# Antibody Fv variants against a Cytophagales HMA domain-containing protein

Target, the HMA domain-containing protein from Cytophagales: MSIILFVTNIQHSDLEMLGAVLGDIPGVVKWTIDLEDCDHVLRIVGNGVCSDMLQGKLNEAGFTCRRMLDS

Starting Fv, with heavy (HC) and light (LC) chains each numbered sequentially: VH: QVQLQQSGAELVKPGASVKISCKASGYTFTDLFMNWVKQRPGKGLEWIGQIYPKIGYINYNGKFKGKATLTADKSSSTAYMQFSSLTSEDSAVYFCARESEGDGFYMDYWGQGTTLTVSS VL: DIQMTQTTSSLSASLGDRVSISCRASQDVILQLNWYQQKPDGTVKLLIHYASTLQSGVPSRFSGSGFGTDYSLTITNLEQEDIATYFCQQEFIKPSTFGAGTKLEIK

Structure prediction before any mutation:
């Protein structure tokens, strides 16, 4: 299992579509979103999921996202 | 054996500051989110916020922004929560709780709690 | 914020009973719902995560169920050690929120 964090442009109105997109990705286990923060951080817990592939899928669905990197 | 050892009880006056510690052992401290939870007598639990020590990402409950400050010291595997401008409404038991490895968003190990009493 | 409602604040039962504790979310939490037990000495432990997954080391007499906005925790064969306050928690949308708790007492 790995934790993947994205800074996004996701809004409340996007959550149903986001759920559909993530639900179709093999290996995505759970996700949560912070809509109070200006970064609208999406956290994904996945098993064998590539972060570049996740970002690509989210971008294809019309979401702007970039990964928070380890320091 | 995962353990979260919190600092001892605090008795302080209104307007003071306090810093509560939570020392983690038995796992890699930087790999998991650490959460903080408030419990006032006769009230339920309130999520204060969380810190991801690996990258220093902090997520606050908006009710606690400006009141609580979360930090972490990777070298000592210790999370901290500092309060400023304390009032009687800040009197509570405060817990640290780590998130689980791998599976999802739940707090599988909790500290013993730190009682904060703000009294004039 | 997602509000979590436990309408029963206190529940009395006898040893060996089956009890259920309800938790309702103000919106769908997509099974990202956890249950915690707080003993009288204040210690807190996780019982159930992801609505129905039993945490390792928790007795099988505990179970969780539900979907959407309606969830419940069931305890069968109630034992003395089950005297505690039980809290539900959602982890779908931050801030994470808890129900007010249900205190279980033995008659």
């Amino acid at each position: 299992m790995s934790i993947i964090l994205f800074v996004t442009n996701i809004q409340h109105s996007d959550l149903e579509m986001l759920g559909a997109v993530l639900g179709d990705i093999p290996g995505v286990v759970k996700w949560t979103i912070d809509l109070e923060d200006c970064d609208h951080v999406l956290r994904i817990v996945g098993n064998g999921v590539c972060s570049d592939m996740l970002q690509g899928k989210l971008n294809e669905a019309g979401f702007t996202c970039r990964r928070m990197l380890d320091s | 054996q995962v353990q979260l050892q919190q600092s001892g009880a605090e008795l302080v006056k209104p307007g003071a500051s306090v810093k509560i510690s939570c020392k983690a052992s038995g796992y890699t401290f930087t790999d998991l989110f650490m959460n903080w939870v408030k419990q006032r007598p006769g009230k339920g639990l309130e999520w204060i916020g969380q810190i991801y020590p690996k990258i220093g990402y902090i997520n606050y409950n908006g009710k606690f922004k400006g009141k609580a400050t979360l930090t972490a010291d990777k070298s000592s595997s210790t999370a901290y929560m500092q309060f400023s401008s304390l009032t009687s409404e800040d009197s509570a038991v405060y817990f640290c709780a780590r998130e689980s490895e791998g599976d999802g968003f739940y707090m599988d190990y909790w500290g013993q709690g730190t009682t904060l009493t703000v009294s004039s | 914020d997602i509000q979590m409602t436990q309408t029963t604040s206190s529940l009395s039962a006898s040893l060996g009973d089956r009890v259920s504790i309800s938790c309702r979310a103000s919106q769908d939490v997509i099974l990202q719902l956890n249950w915690y037990q707080q003993k009288p000495d204040g210690t807190v432990k996780l019982l159930i995560h992801y609505a129905s997954t039993l945490q390792s080391g928790v007795p099988s007499r505990f179970s969780g169920s539900g979907f959407g906005t309606d969830y419940s925790l069931t305890i069968t064969n109630l034992e003395q050690e089950d005297i505690a306050t039980y809290f539900c928690q959602q982890e779908f949308i931050k801030p994470s929120t808890f129900g007010a708790g249900t205190k279980l007492e033995i008659k």

All structures and binding changes described here come from computational prediction, not laboratory measurement.

## 1. HC Asp103

All told, the variant with isoleucine in place of HC Asp103 is predicted to bind more weakly than its parent, the starting Fv. The aspartate, in CDR-H3, only grazes target Met1, Val29, Lys30 and Val45, and the variant cannot be placed reliably on the target. Such light contacts explain little, though this loop position may prefer a polar side chain to a branched hydrophobic one. The parent is retained.

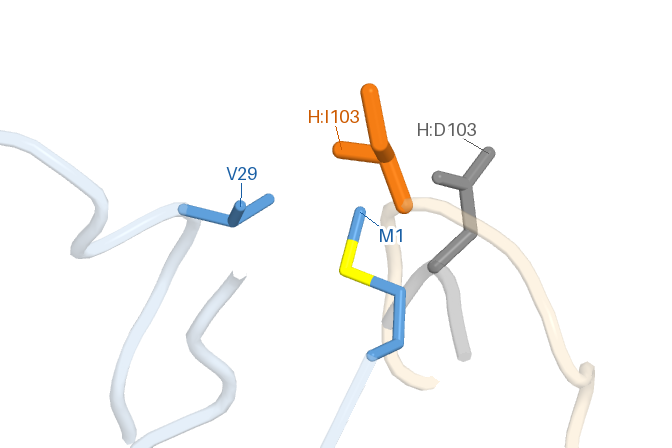
Isoleucine (orange) in place of HC Asp103 (gray), with target Met1 and Val29 (blue). The close-ups each come from a single predicted structure, whose polar contacts are dashed; a bond that most other predictions lack is treated as absent in the text.

## 2. HC Tyr57 and HC Gly104

Valine in place of HC Tyr57, together with glutamine in place of HC Gly104, is expected to weaken the complex greatly. The CDR-H2 tyrosine rests against target Val41 and Met68, while the CDR-H3 glycine brushes target Lys30. No dependable binding mode emerges for the variant. Valine may be too short to cover the hydrophobic patch, or the loop may need glycine's flexibility. Neither mutation is kept.

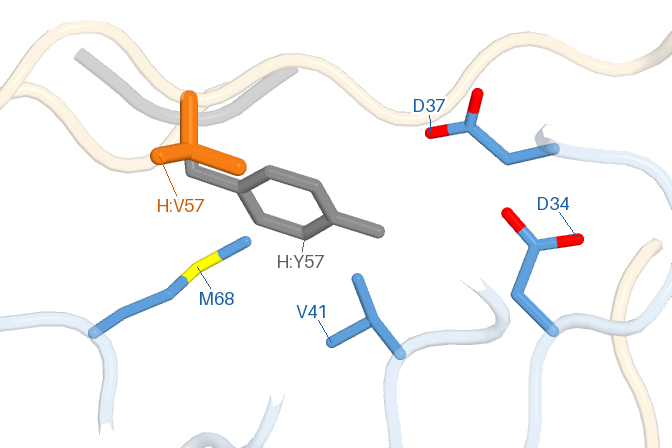
Valine in place of HC Tyr57, overlaid on the parent's pose, with target Asp34, Asp37, Val41 and Met68.

## 3. HC Phe33

The variant with glutamine in place of HC Phe33 is predicted to be affinity-lowering. In the parent, this CDR-H1 ring lies against Leu5 and Arg43 on the target's strands, whereas the variant's placement is uncertain. A flexible polar amide is probably a poor substitute for a flat surface that suits both leucine and the long arginine side chain. Phenylalanine stays.

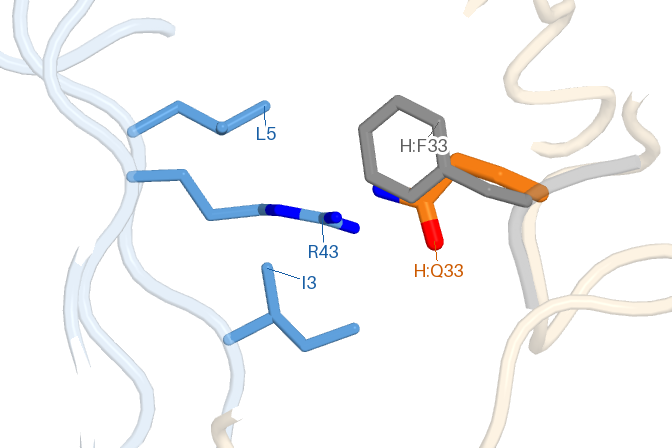
Glutamine in place of HC Phe33, overlaid on the parent's pose, with target Ile3, Leu5 and Arg43.

## 4. HC Gly102 and LC Ile30

With glutamate in place of HC Gly102 and arginine in place of LC Ile30, the variant is predicted to outperform the parent. The CDR-H3 glycine skims target Met1 and Val45, and the glutamate only Met1. In CDR-L1, arginine preserves the isoleucine's packing against target Trp31, an aromatic partner well suited to a cationic side chain. LC Gln27 also gains a hydrogen bond to target His12. Neither mutation can be credited alone, and both pass into the new parent.

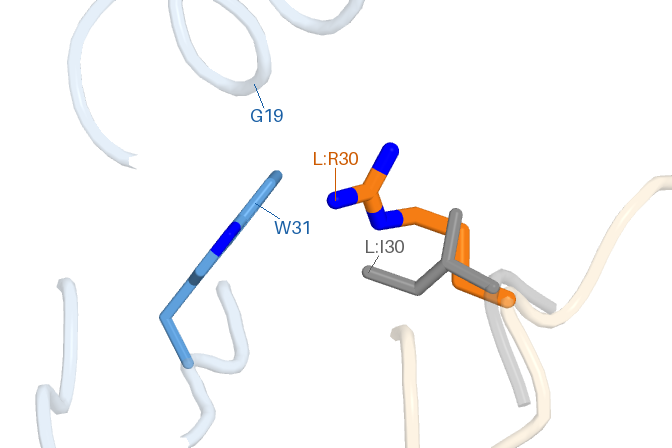
Arginine in place of LC Ile30, with target Gly19 and Trp31.

## 5. LC Lys94

Overall, the variant with tyrosine in place of LC Lys94 is predicted to bind more strongly. The CDR-L3 lysine pairs its backbone with that of target Ile33 and lies against target Asp34, but brings a positive charge close to target Arg43. Tyrosine keeps the backbone pairing and the Asp34 contact, adds packing on target Thr32 and forms a hydrogen bond to Arg43. LC Gln27 and LC Ile93 also settle against target His12 and Leu15, respectively.

Exchanging charge repulsion for a neutral, hydrogen-bonding ring plausibly accounts for the gain. This variant becomes the parent.

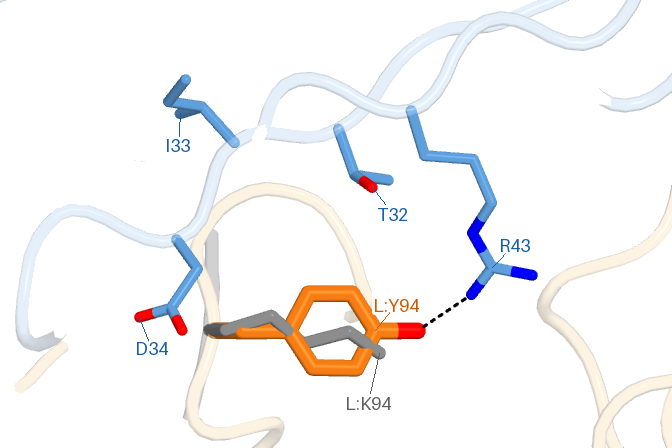
Tyrosine in place of LC Lys94, with target Thr32, Ile33, Asp34 and Arg43.

## 6. HC Phe33 and HC Asn59

Arginine in place of HC Phe33, combined with threonine in place of HC Asn59, is expected to leave the complex much weaker. The parent's phenylalanine covers target Ile3, Leu5 and Arg43, while the CDR-H2 asparagine has only slight contact with target Asp34. The variant finds no convincing orientation. Arginine would put a charge on a hydrophobic patch beside another arginine, a likely cause given variant 3, although threonine may contribute. Both mutations are dropped.

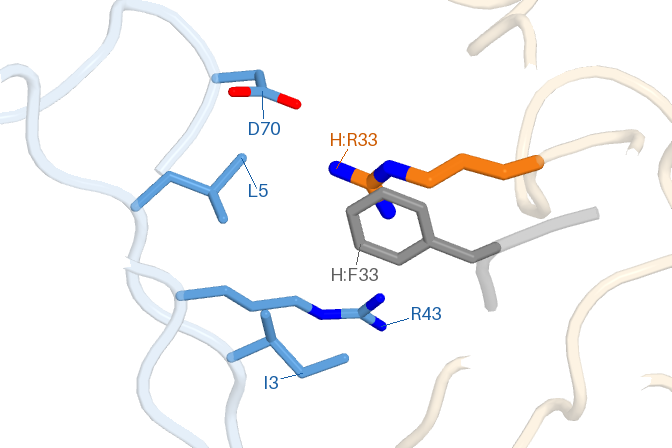
Arginine in place of HC Phe33, with target Ile3, Leu5, Arg43 and Asp70.

## 7. HC Tyr52, HC Asp103 and LC Ile93

The variant with tryptophan in place of HC Tyr52, asparagine in place of HC Asp103 and phenylalanine in place of LC Ile93 is predicted to be affinity-enhancing. The CDR-H2 tryptophan rests on target Ile3 and Leu5, as tyrosine does, and the asparagine stays peripheral, near target Met1 and Val45. In CDR-L3, phenylalanine extends the isoleucine's contact with target Leu15 to Ile33 and Leu35.

Elsewhere, LC Tyr94 gains packing on target Ile33, and a backbone hydrogen bond to target Glu36 appears at LC Asp1 as one from HC Gly62 disappears. HC Phe33 loses target Leu5, and HC Ile55 loses target Met68. Fuller hydrophobic coverage by LC Phe93 is a plausible explanation, but it is not isolated. All three mutations are carried forward.

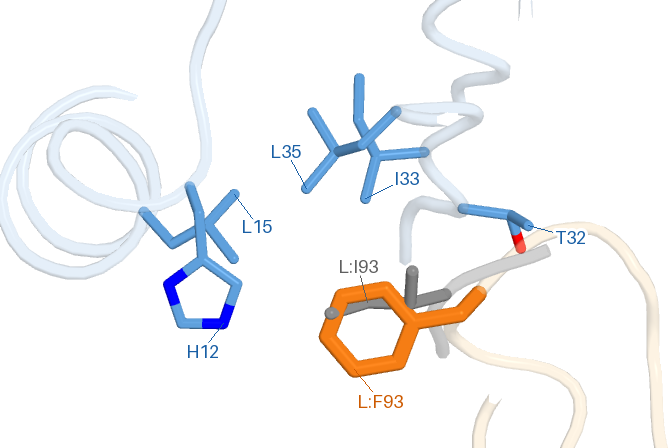
Phenylalanine in place of LC Ile93, with target His12, Leu15, Thr32, Ile33 and Leu35.

## 8. HC Ser100 and HC Asn103

If lysine is put in place of HC Ser100 and aspartate in place of HC Asn103, the parent is predicted to remain by far the better binder. The CDR-H3 serine has no persistent target contact, and the asparagine only grazes target Met1 and Val45. The variant cannot be positioned with confidence. These contacts do not explain the loss, but aspartate is present in earlier parents, which makes lysine the likelier cause. The parent is unchanged.

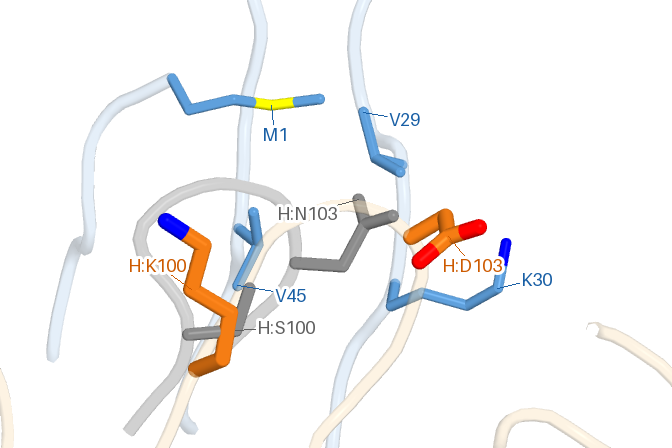
Aspartate in place of HC Asn103 and lysine in place of HC Ser100, with target Met1, Val29, Lys30 and Val45.

## 9. LC Glu91

On balance, the variant with tyrosine in place of LC Glu91 is predicted to bind far more weakly. The CDR-L3 glutamate forms a salt bridge with target Lys30 and a backbone hydrogen bond to target Thr32. Tyrosine loses both and instead hydrogen-bonds to target Arg43, while HC Phe105 gains packing on target Lys30, Trp31 and Val45. The new contacts apparently cannot make up for the lost charge pair and backbone anchor. Glutamate is kept.

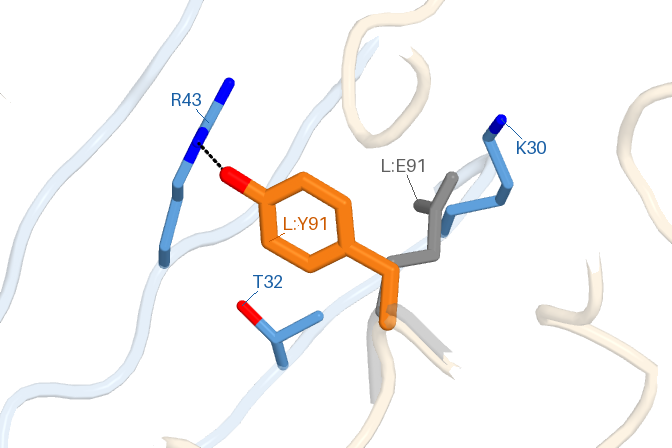
Tyrosine in place of LC Glu91, with target Lys30, Thr32 and Arg43.

## 10. HC Ser100

On its own, lysine in place of HC Ser100 is expected to weaken the complex severely. The serine makes no lasting contact with the target, yet the variant has no reliable bound arrangement. Lysine alone thus suffices for a loss like that of variant 8. The effect is presumably indirect, with a long, charged side chain perhaps disturbing the shape of CDR-H3. Serine is retained.

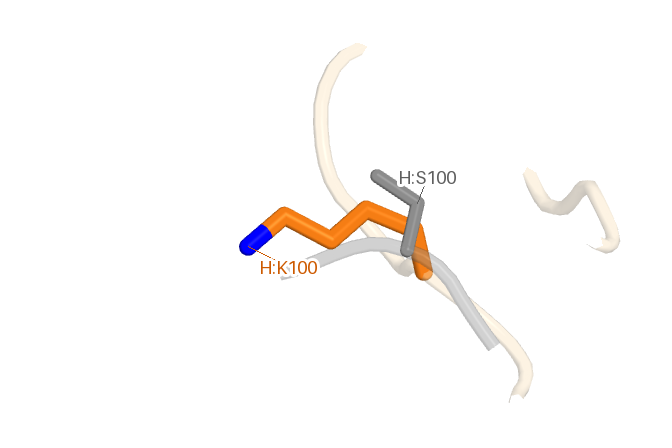
Lysine in place of HC Ser100, overlaid on the parent's pose, with no target residue near enough to draw.

## 11. HC Asn103, HC Met107 and LC Leu31

The variant with aspartate in place of HC Asn103, leucine in place of HC Met107 and glycine in place of LC Leu31 is predicted to be roughly affinity-preserving. The aspartate trades light contact with target Met1 and Val45 for a backbone hydrogen bond to target Lys30, without evident benefit. The other two positions do not steadily engage the target before or after mutation. The parent stands.

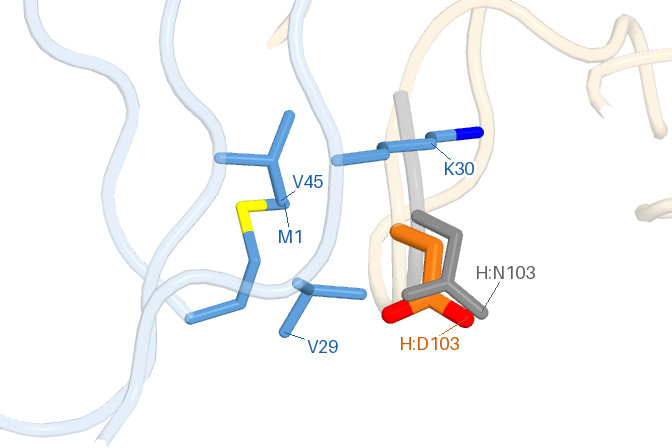
Aspartate in place of HC Asn103, with target Met1, Val29, Lys30 and Val45.

## 12. HC Met107

With only leucine in place of HC Met107, the variant is predicted to bind about as well as the parent. Neither side chain at this CDR-H3 position makes sustained target contact, and their similar size and hydrophobicity probably leave the loop undisturbed. The mutation is not adopted.

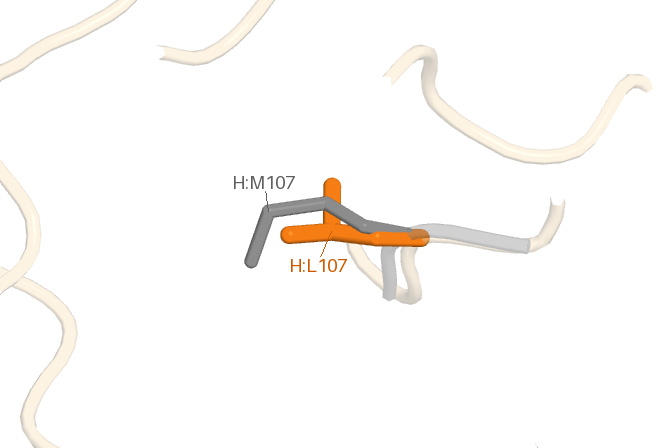
Leucine in place of HC Met107, with no target residue close enough to show.

## 13. HC Ser100, HC Asn103 and LC Leu31

The variant with lysine in place of HC Ser100, aspartate in place of HC Asn103 and glycine in place of LC Leu31 is predicted to bind much more weakly. The aspartate again makes a backbone hydrogen bond to target Lys30, and the other two positions remain without steady contact. However, HC Lys65 loses its salt bridge with target Asp37, and HC Phe105 no longer rests on target Arg43. Variants 10 and 11 together implicate the new lysine, probably acting indirectly. The parent is kept.

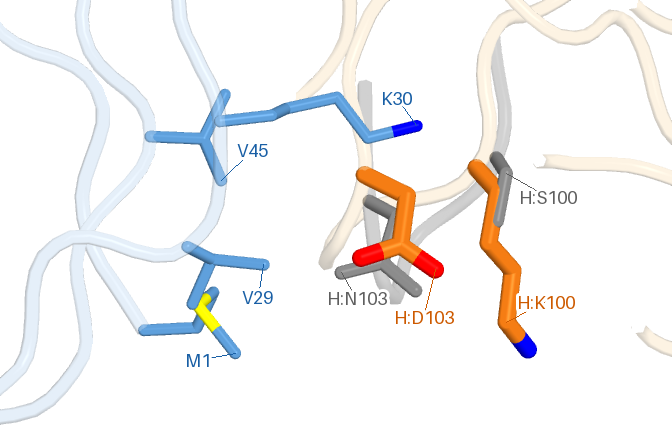
Aspartate in place of HC Asn103 and lysine in place of HC Ser100, with target Met1, Val29, Lys30 and Val45.

## 14. LC Leu31

Glycine in place of LC Leu31 is expected to leave the complex essentially unchanged. Neither residue at this CDR-L1 position holds a contact with the target, so the side chain appears dispensable for the modelled interface. The parent keeps its leucine.

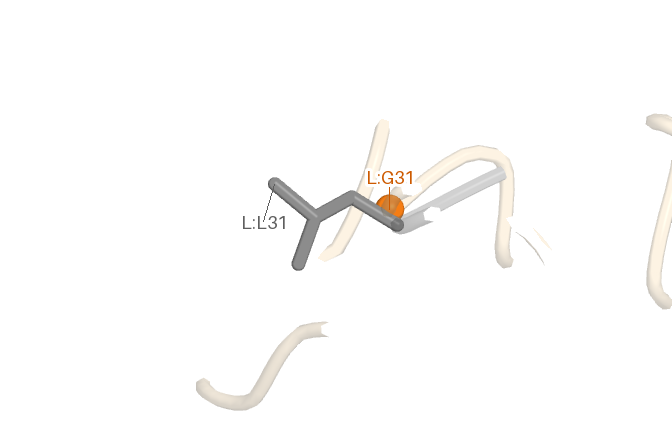
Glycine in place of LC Leu31, with no target residue within drawing range.

## 15. HC Asn103, HC Tyr106 and HC Met107

The variant with aspartate in place of HC Asn103, glycine in place of HC Tyr106 and leucine in place of HC Met107 is predicted to be strongly affinity-lowering. The aspartate stays peripheral, the leucine has no steady target contact, and glycine removes the tyrosine's slight contact with target Lys30. HC Phe105 shifts from target Thr32 and Arg43 to Val29 and Lys30. HC Gly104 gains a backbone hydrogen bond to target Lys30, while HC Lys65 loses its salt bridge with target Asp37.

Since the other two mutations are tolerated in variant 11, glycine is the likely cause, perhaps because the tyrosine braces CDR-H3. None of the three is kept.

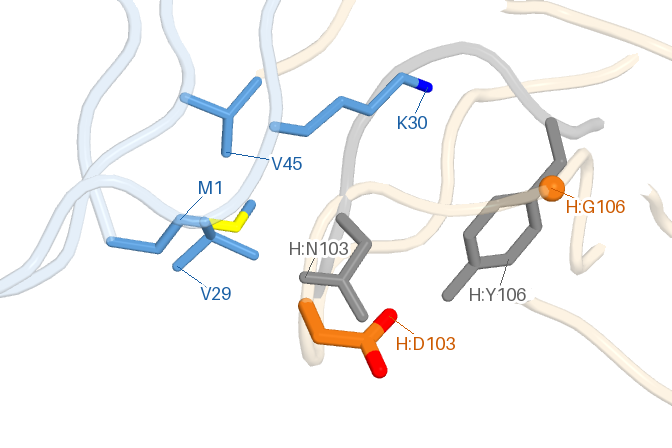
Aspartate in place of HC Asn103 and glycine in place of HC Tyr106, with target Met1, Val29, Lys30 and Val45.

## Final design and target preferences

Variant 7 is the best overall, with a confidently modelled interface and far stronger predicted binding than the starting Fv. It carries the mutations to HC Trp52, Glu102 and Asn103 and to LC Arg30, Phe93 and Tyr94.

Final sequence: VH: QVQLQQSGAELVKPGASVKISCKASGYTFTDLFMNWVKQRPGKGLEWIGQIWPKIGYINYNGKFKGKATLTADKSSSTAYMQFSSLTSEDSAVYFCARESEENGFYMDYWGQGTTLTVSS VL: DIQMTQTTSSLSASLGDRVSISCRASQDVRLQLNWYQQKPDGTVKLLIHYASTLQSGVPSRFSGSGFGTDYSLTITNLEQEDIATYFCQQEFFYPSTFGAGTKLEIK

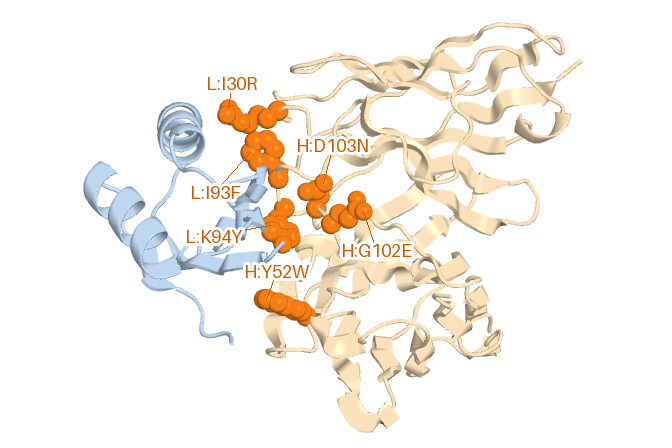
The final complex, with the target in pale blue, the binder in pale orange and side chains that differ from the start as orange spheres.

The predictions favor aromatic side chains over the target's hydrophobic surface. HC Phe33, Trp52 and Tyr57 together cover target Ile3, Leu5, Val41 and Met68, and HC Phe105 rests on target Thr32 and Arg43. LC Phe92 and Tyr94 pair their backbones with target Ile33, while LC Phe93 fills the space by target Leu15, Ile33 and Leu35. Target Trp31 accepts packing from LC Phe92 and Arg30.

The modelled charge pairs are LC Glu91 with target Lys30, HC Glu99 with target Arg43, and HC Lys65 with target Asp37. Only the first is probed directly, and the result favors keeping the acid.

The predictions disfavor positive charge beside target Arg43, polar replacements for HC Phe33, isoleucine at HC 103, lysine at HC 100 and probably glycine at HC 106. Asparagine or aspartate at HC 103, leucine at HC 107 and glycine at LC 31 are tolerated. CDR-H3 residues with little target contact still appear to matter, so changes that might reshape this loop are best avoided.